Mutating a minibinder against cyclopropane-fatty-acyl-phospholipid synthase

The target is cyclopropane-fatty-acyl-phospholipid synthase from Pseudoalteromonas sp. BSi20652.

Target sequence: MDKVSSLNCEQSTSWLTSTYKKLVIKAFSTIETGQIVLIEGNERIVFGDELSDLKATITVNDKAMYKAFALSGSVGAGEAYILGYWSCDNLTSFIEIFAINEKQLDEFEKNLHSLVISHTASII

Starting binder sequence: DVILRRYRLVERVYGERHGELPPEFRRASAEARGRVVYARERRRGRSEEEALRAAREAVREIL

A model of the two together, with the target as the first chain:
Amino acid sequence: MDKVSSLNCEQSTSWLTSTYKKLVIKAFSTIETGQIVLIEGNERIVFGDELSDLKATITVNDKAMYKAFALSGSVGAGEAYILGYWSCDNLTSFIEIFAINEKQLDEFEKNLHSLVISHTASII
Amino acid sequence: DVILRRYRLVERVYGERHGELPPEFRRASAEARGRVVYARERRRGRSEEEALRAAREAVREIL
Repeated sequence: MDKVSSLNCEQSTSWLTSTYKKLVIKAFSTIETGQIVLIEGNERIVFGDELSDLKATITVNDKAMYKAFALSGSVGAGEAYILGYWSCDNLTSFIEIFAINEKQLDEFEKNLHSLVISHTASII
Repeated sequence: DVILRRYRLVERVYGERHGELPPEFRRASAEARGRVVYARERRRGRSEEEALRAAREAVREIL
């Protein structure tokens, strides 16, 4: 899995961007309550409960958003939003969805941290 | 309270480098916090009036 993050050179920093994107998608996949729709170019991915009235649609305007989300969490997400790297049709609902799913997202982050530490150790 | 903690962190970091956060980000954070607090208080058995009061306070703390 960690080796998959070293991807082809489709874009100038494509392997790093692909890794961050995969991490963000994995995190969003933990969402159980509410619905997030992620749009990047022609790609559209739906997370959570498709029937939920609590919904936010995120449009990725710059792939640098994935690095900000993956590495810096809420701070990176906020700054990336202000810089225009992503937009959202309902920012209130987006924030609410992530708060409601905090337990699942927190558990993912802890597991990811442990995985990153193991990967770093094996490289040494 | 994850919304308040995360909002305060973003506000501090952004404020030190760029000034005050855009109004839409502040409003959205405040509204989301109000929704979460309202729902939580209702689940605890609080009346609608009590839950609304708590939600308004939660909104005001960000705004």

All structures and binding outcomes here are computed predictions, not measurements.

What happens when the starting binder takes F25->L/R35->Y, both in its second helix?

Result: A large predicted loss. Originally, F25 rests on target G78, while R35 lies against target T92 and E96, hydrogen bonding to S93 and forming a salt bridge with E96. Leucine lacks the flat ring and tyrosine the positive charge, so either could be responsible. The mutant has no reliable bound structure from which to read new contacts.

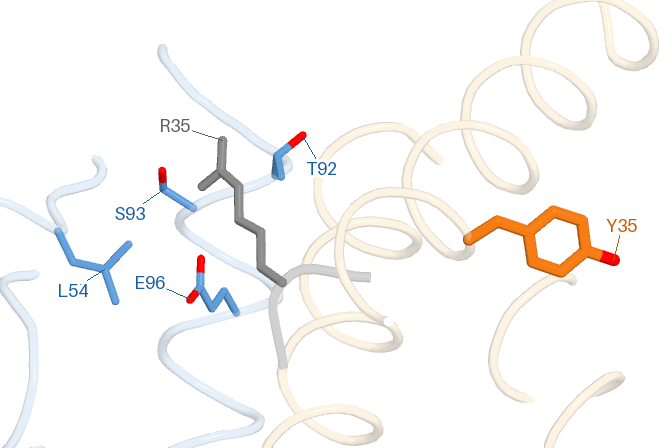
R35->Y on the earlier pose near target L54, T92, S93 and E96, with the old side chain gray, the new one orange and target residues blue. Dashes in these pictures mark polar contacts in a single prediction; some don't hold up in repeat predictions, and the text doesn't count them.

How does the binder fare with R6->N/V10->I, in its first helix?

Result: Predicted affinity is higher, and this mutant becomes the current lead. N6 touches and hydrogen bonds to target S74 just as arginine did, so that contact needs no long, charged side chain. I10 keeps valine's contact with target V75 and, being a carbon larger, also reaches S74. Fuller packing may help, though the two mutations cannot be credited separately.

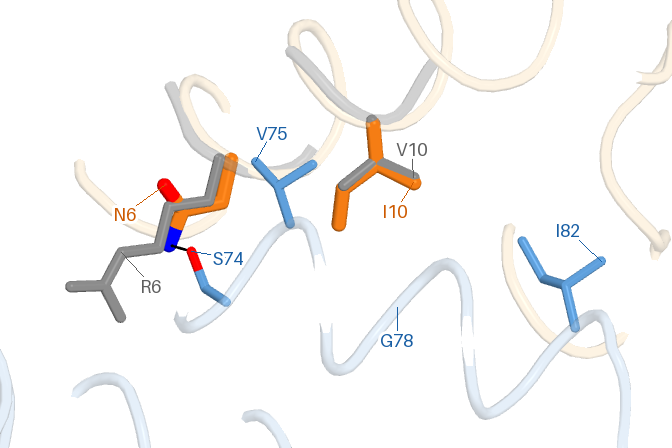
V10->I and R6->N beside target S74, V75, G78 and I82.

What does L9->N/R35->I do to the current lead?

Result: Predicted affinity falls sharply, and the mutant cannot be placed with confidence. Binder L9 had a hydrophobic contact with target V75, for which polar asparagine is less suited. Isoleucine, meanwhile, can supply neither R35's hydrogen bond to target S93 nor its salt bridge to E96.

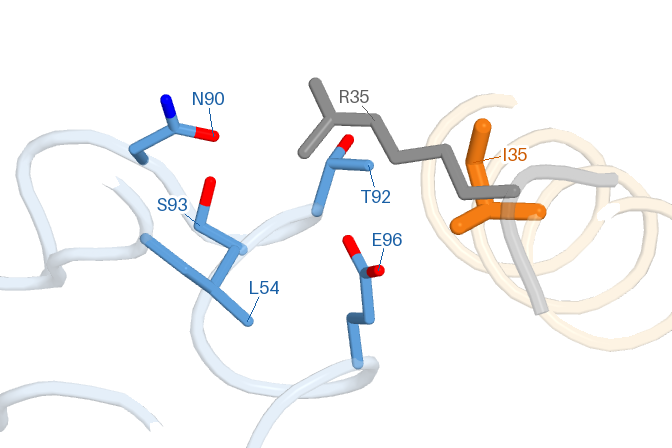
R35->I on the earlier pose, near target L54, N90, T92, S93 and E96.

What about V13->W/E31->L, one mutation in each of the first two helices?

Result: The predicted loss is large. In the current lead, V13 touches target V75, and E31 sits against target T92 and hydrogen bonds to it. No dependable complex emerges for the mutant. Tryptophan may be too bulky for valine's place, and leucine's side chain cannot hydrogen bond.

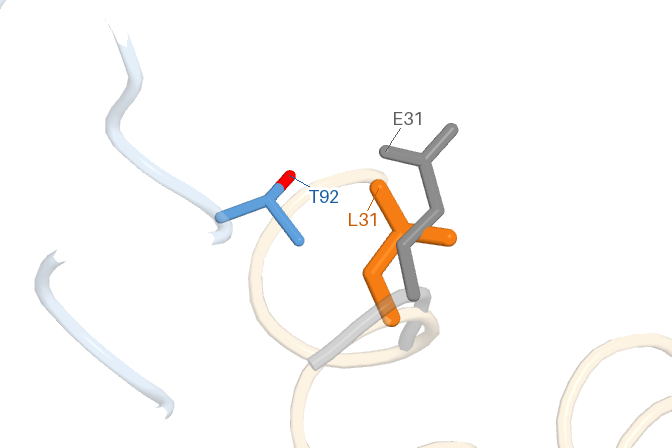
E31->L on the earlier pose, next to target T92.

How does R5->W/A28->V compare?

Result: Predicted affinity is much lower, with no clear binding position. R5 has no lasting target contact in the current lead, whereas A28 tucks its methyl group against target L91 and T92. Branched valine could crowd that close approach, although the tryptophan may also contribute.

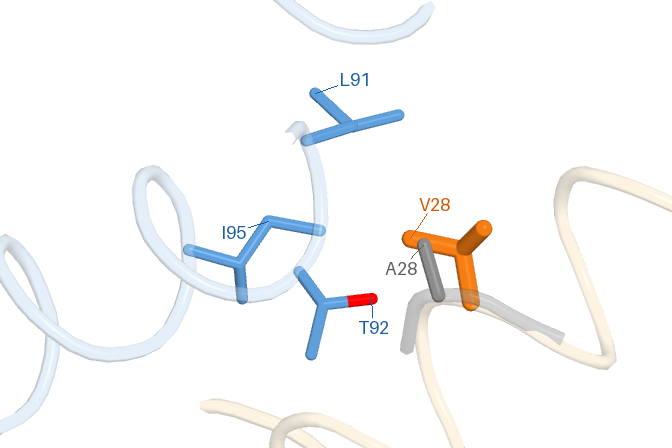
A28->V with target L91, T92 and I95.

What comes of I10->M/E24->M/R35->N?

Result: A steep predicted loss, and the new contacts are uncertain. Flexible methionine replaces the branched I10 that meets target S74 and V75, while E24 only grazed target Y81 and L91. Asparagine is polar but short and neutral, so it probably cannot stand in for R35 at target S93 and E96.

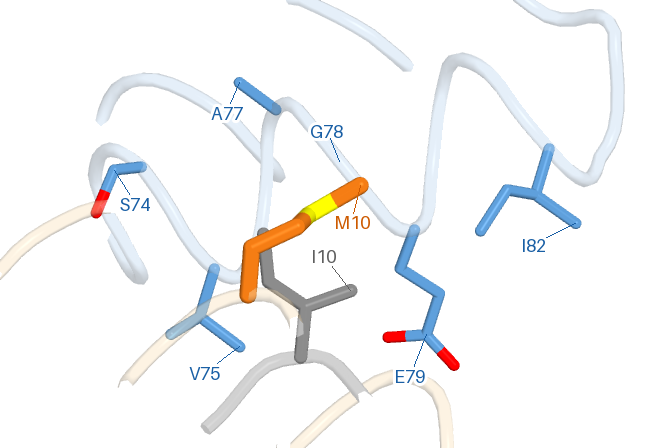
I10->M on the earlier pose, among target S74, V75, A77, G78, E79 and I82.

What is the effect of E20->P/A28->K/A58->F?

Result: Predicted affinity drops far below the current lead's, leaving no trustworthy pose. Neither binder E20, in a loop, nor A58, in the third helix, consistently touched the target. That casts suspicion on a long, charged lysine where A28 met target L91 and T92, though the other mutations could disturb the binder's own fold.

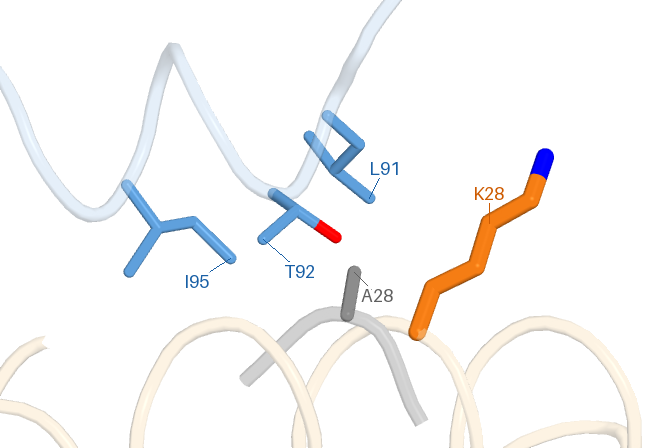
A28->K on the earlier pose, facing target L91, T92 and I95.

What if three side chains shrink, with I3->V/L9->A/S29->A?

Result: A predicted gain, making this the current lead. V3 keeps isoleucine's contact with target I95 but gives up A99. A9 only brushes target V75, where leucine packed, and position 29 still just skims target I95. Elsewhere, binder F25 gains contact with target Y81 and L91, and binder V36 with target E96. The smaller side chains may together let the helices settle more snugly.

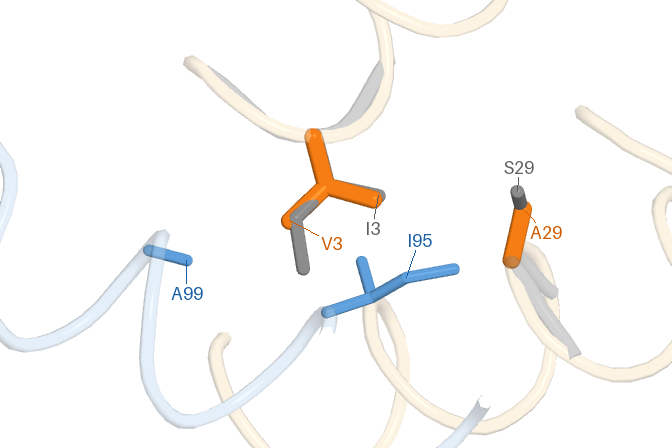
I3->V and S29->A with target I95 and A99.

Where does F25->Y/E31->V/R35->S leave the design?

Result: Predicted affinity is far lower, and the bound arrangement is unresolved. The current lead's F25 sits among target G78, Y81, I82 and L91, a largely nonpolar patch where tyrosine's hydroxyl may be hard to accommodate. The other mutations remove the groups that hydrogen bond to target T92 and pair with E96.

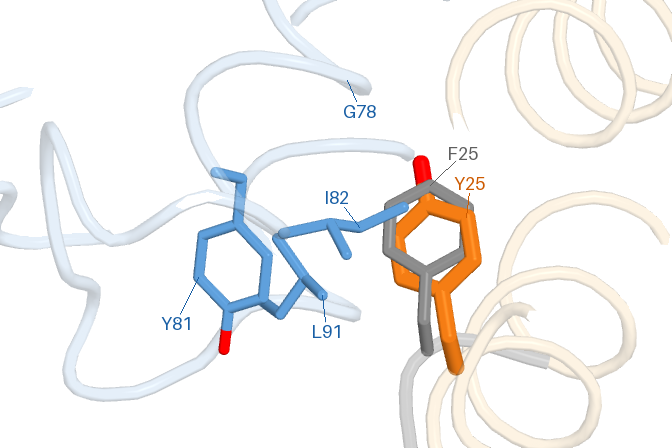
F25->Y on the earlier pose, among target G78, Y81, I82 and L91.

How does I10->L/E24->M/A32->N turn out?

Result: A large predicted loss, with no convincing complex. Binder A32 lies against target T92, I95 and E96, where asparagine may not have room. Leucine keeps I10's size but moves the branch point, which could alter the fit on target V75 and G78. Binder E24 had no stable contact to lose.

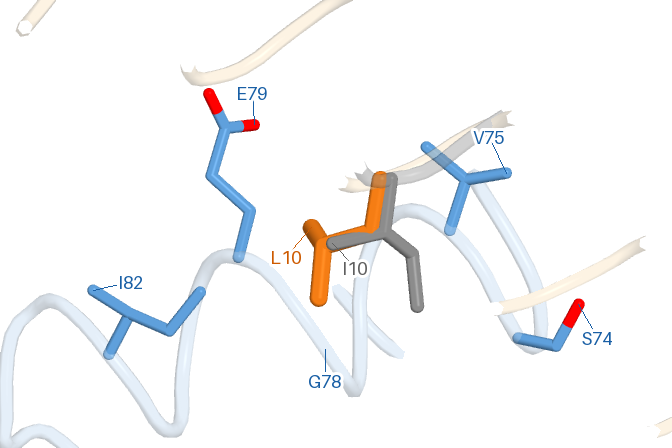
I10->L on the earlier pose, near target S74, V75, G78, E79 and I82.

What happens with E24->D/A28->L?

Result: Predicted affinity is sharply lower. The mutant's contacts cannot be established, but aspartate merely shortens an acidic side chain that was not holding the target. The likelier cause is leucine, which is much larger than the alanine that rested on target L91.

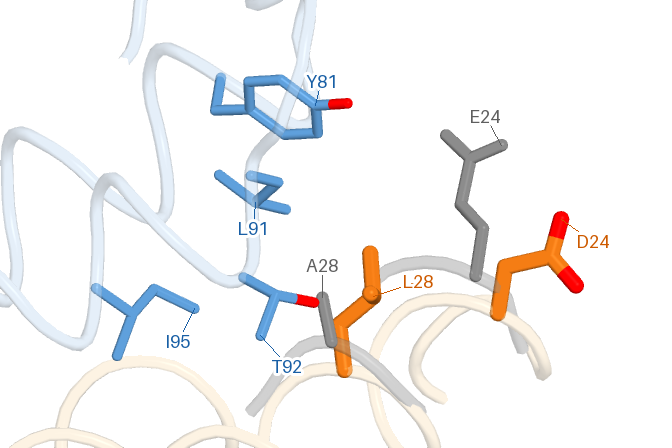
A28->L and E24->D on the earlier pose, with target Y81, L91, T92 and I95.

And I10->P/A28->V?

Result: This brings a heavy predicted loss and no reliable placement. Proline removes I10's packing surface for target V75 and G78 and, lacking a backbone amide hydrogen, may bend the first helix. Valine again adds bulk where binder A28 meets target L91. Either could be enough.

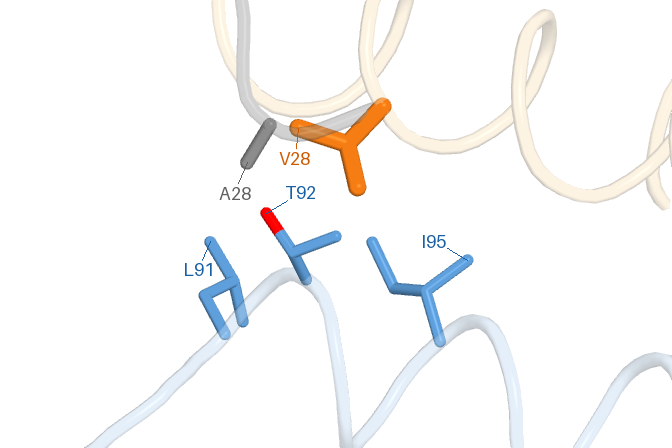
A28->V beside target L91, T92 and I95.

What does R5->K/A28->I change?

Result: Predicted affinity falls a long way, and the pose is uncertain. In the current lead, R5 forms a salt bridge with target E102, and lysine at least preserves the charge for it. Isoleucine facing target L91 is the more drastic mutation, and crowding would fit every larger residue tried so far at binder position 28.

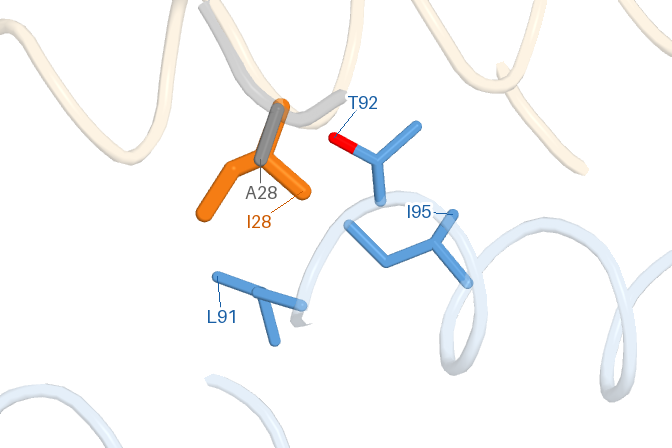
A28->I on the earlier pose, with target L91, T92 and I95.

How does the design respond to N6->H/F25->W?

Result: The predicted loss is large. H6 preserves asparagine's packing and hydrogen bond at target S74. W25 keeps target G78, Y81 and L91 but trades I82 for I95. Binder E24 gains a hydrogen bond to target Y81, while binder V36 loses touch with target E96. The larger ring may shift the second helix, but these contacts do not explain so great a drop.

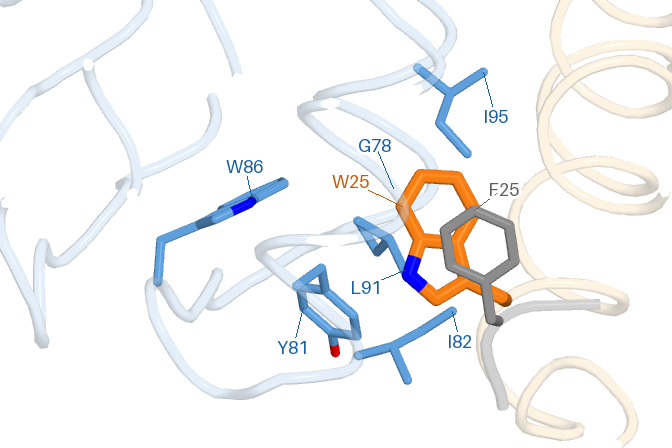
F25->W among target G78, Y81, I82, W86, L91 and I95.

What follows from I10->Y/A28->S/E31->G?

Result: Predicted affinity is much lower, and the binder sits differently. Where I10 touched target V75 and G78, Y10 meets G78, Y81, L91 and I95, much of the patch that binder F25 occupied. Position 28 leaves target L91 to hydrogen bond with E79, and G31 loses glutamate's hold on target T92. The new contacts apparently do not make up for the old arrangement.

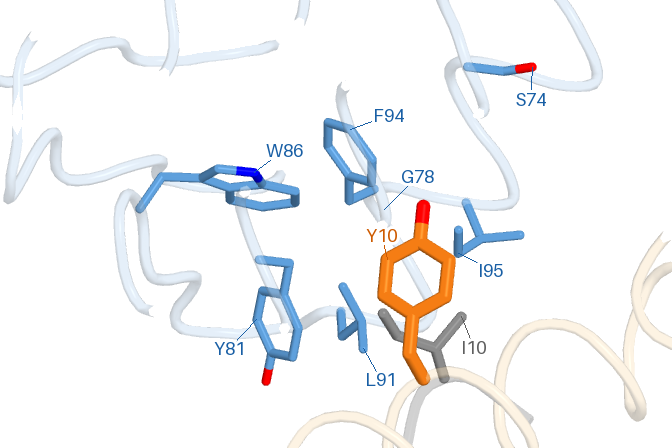
I10->Y, with the earlier binder laid onto the mutant's pose, near target S74, G78, Y81, W86, L91, F94 and I95.

How about L21->E/F25->Y/R35->L?

Result: A major predicted loss, without a credible bound structure. L21, in the binder's loop, only brushed target I82, so the other mutations seem more consequential. Tyrosine adds a hydroxyl to the ring seated by target Y81 and L91, and leucine cannot reproduce R35's polar bonds to target S93 and E96.

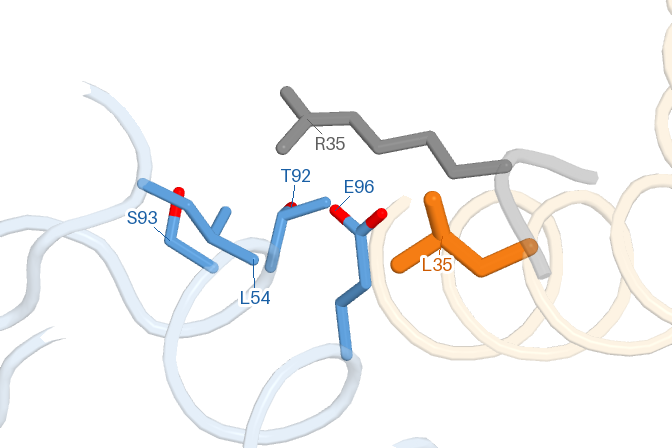
R35->L on the earlier pose, near target L54, T92, S93 and E96.

What is the outcome of Y14->K/E24->A/R35->Y?

Result: Predicted affinity drops steeply, and the new interface is undefined. Lysine puts a charge where binder Y14 leaned on hydrophobic target I82, while E24 had no regular partner. Tyrosine again removes the charge that R35 offered target E96, a feature shared by every replacement at that position.

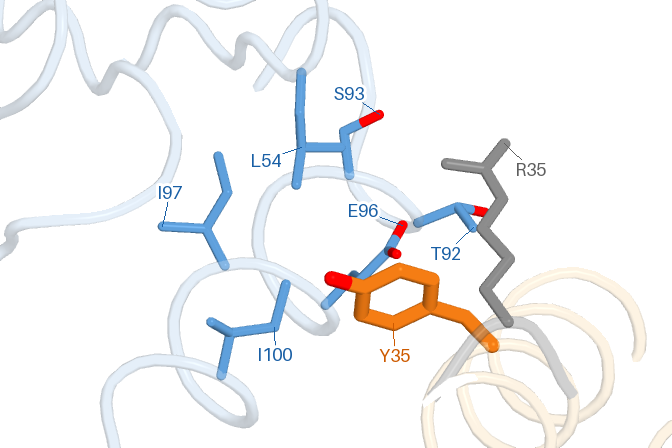
R35->Y on the earlier pose, with target L54, T92, S93, E96, I97 and I100.

What does I10->Q/R17->H do in the first helix?

Result: A predicted loss, though a less severe one. Q10 touches target S74 and hydrogen bonds to its backbone, but gives up isoleucine's packing on V75 and G78. H17, usually uncharged, loses R17's salt bridge to target E79 and finds no steady substitute. The added hydrogen bond seems too little compensation.

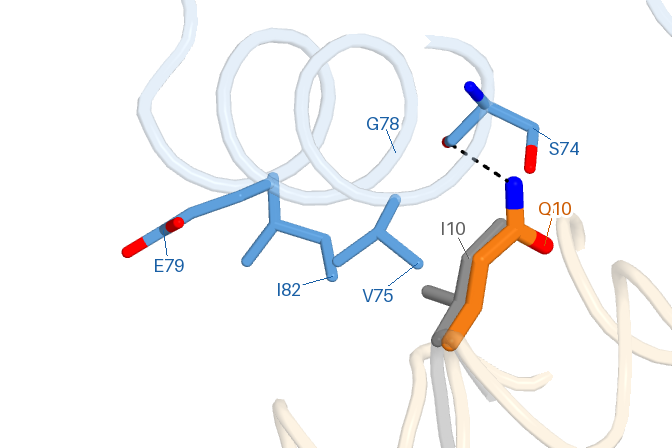
I10->Q with target S74, V75, G78, E79 and I82.

How does Y14->H/R33->N fare?

Result: Predicted affinity is higher, and the mutant becomes the current lead. H14 rests on target I82 as tyrosine did, offering a smaller aromatic ring. Binder position 33 has no persistent target contact before or after. The contacts therefore leave this gain unexplained.

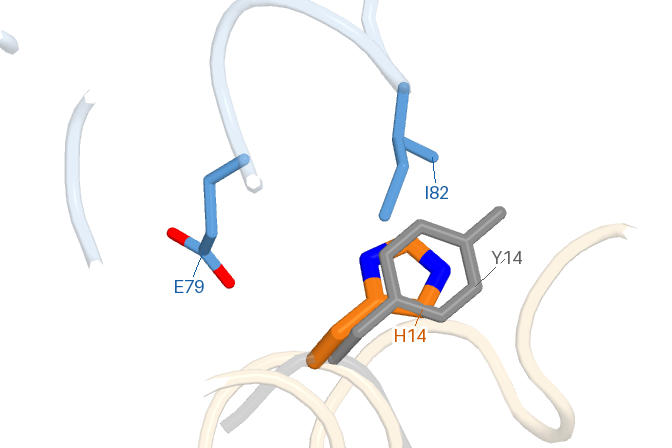
Y14->H beside target E79 and I82.

The best design overall carries I3->V/R6->N/L9->A/V10->I/Y14->H/S29->A/R33->N. Its predicted affinity is far higher than the starting binder's, and its interface is modelled with confidence.

Final sequence: DVVLRNYRAIERVHGERHGELPPEFRRAAAEANGRVVYARERRRGRSEEEALRAAREAVREIL

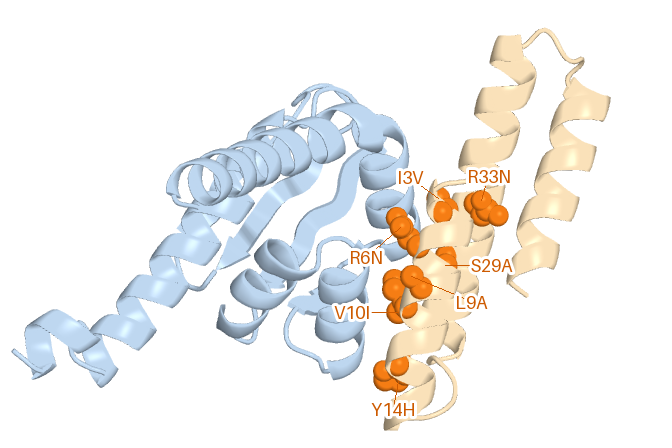
The whole final complex, with the target pale blue, the binder pale orange and side chains that differ from the start as orange spheres.

What does this target want from a binder? Every mutant combines several mutations, so preferences at single positions are inferences. In the binder's second helix, the predictions favor phenylalanine at 25 against target G78, Y81 and L91, and small alanines at 28 and 32 where the helix passes target L91, T92, I95 and E96. They also favor glutamate at 31 to hydrogen bond with target T92, and arginine at 35 to engage target S93 and E96.

In the first helix, they favor isoleucine at 10 on target V75 and G78, asparagine at 6 to hydrogen bond with target S74, and histidine at 14 against target I82. Binder valines 2, 3 and 13 provide compact packing on target A99, I95 and V75 respectively, while arginines 5 and 17 pair with target E102 and E79. Alanine suffices at binder position 9.

The predictions argue against enlarging binder A28 or A32, replacing R35 or E31, or reshaping F25 or I10, even with close chemical relatives. They favor keeping that core intact and using mostly smaller side chains around it.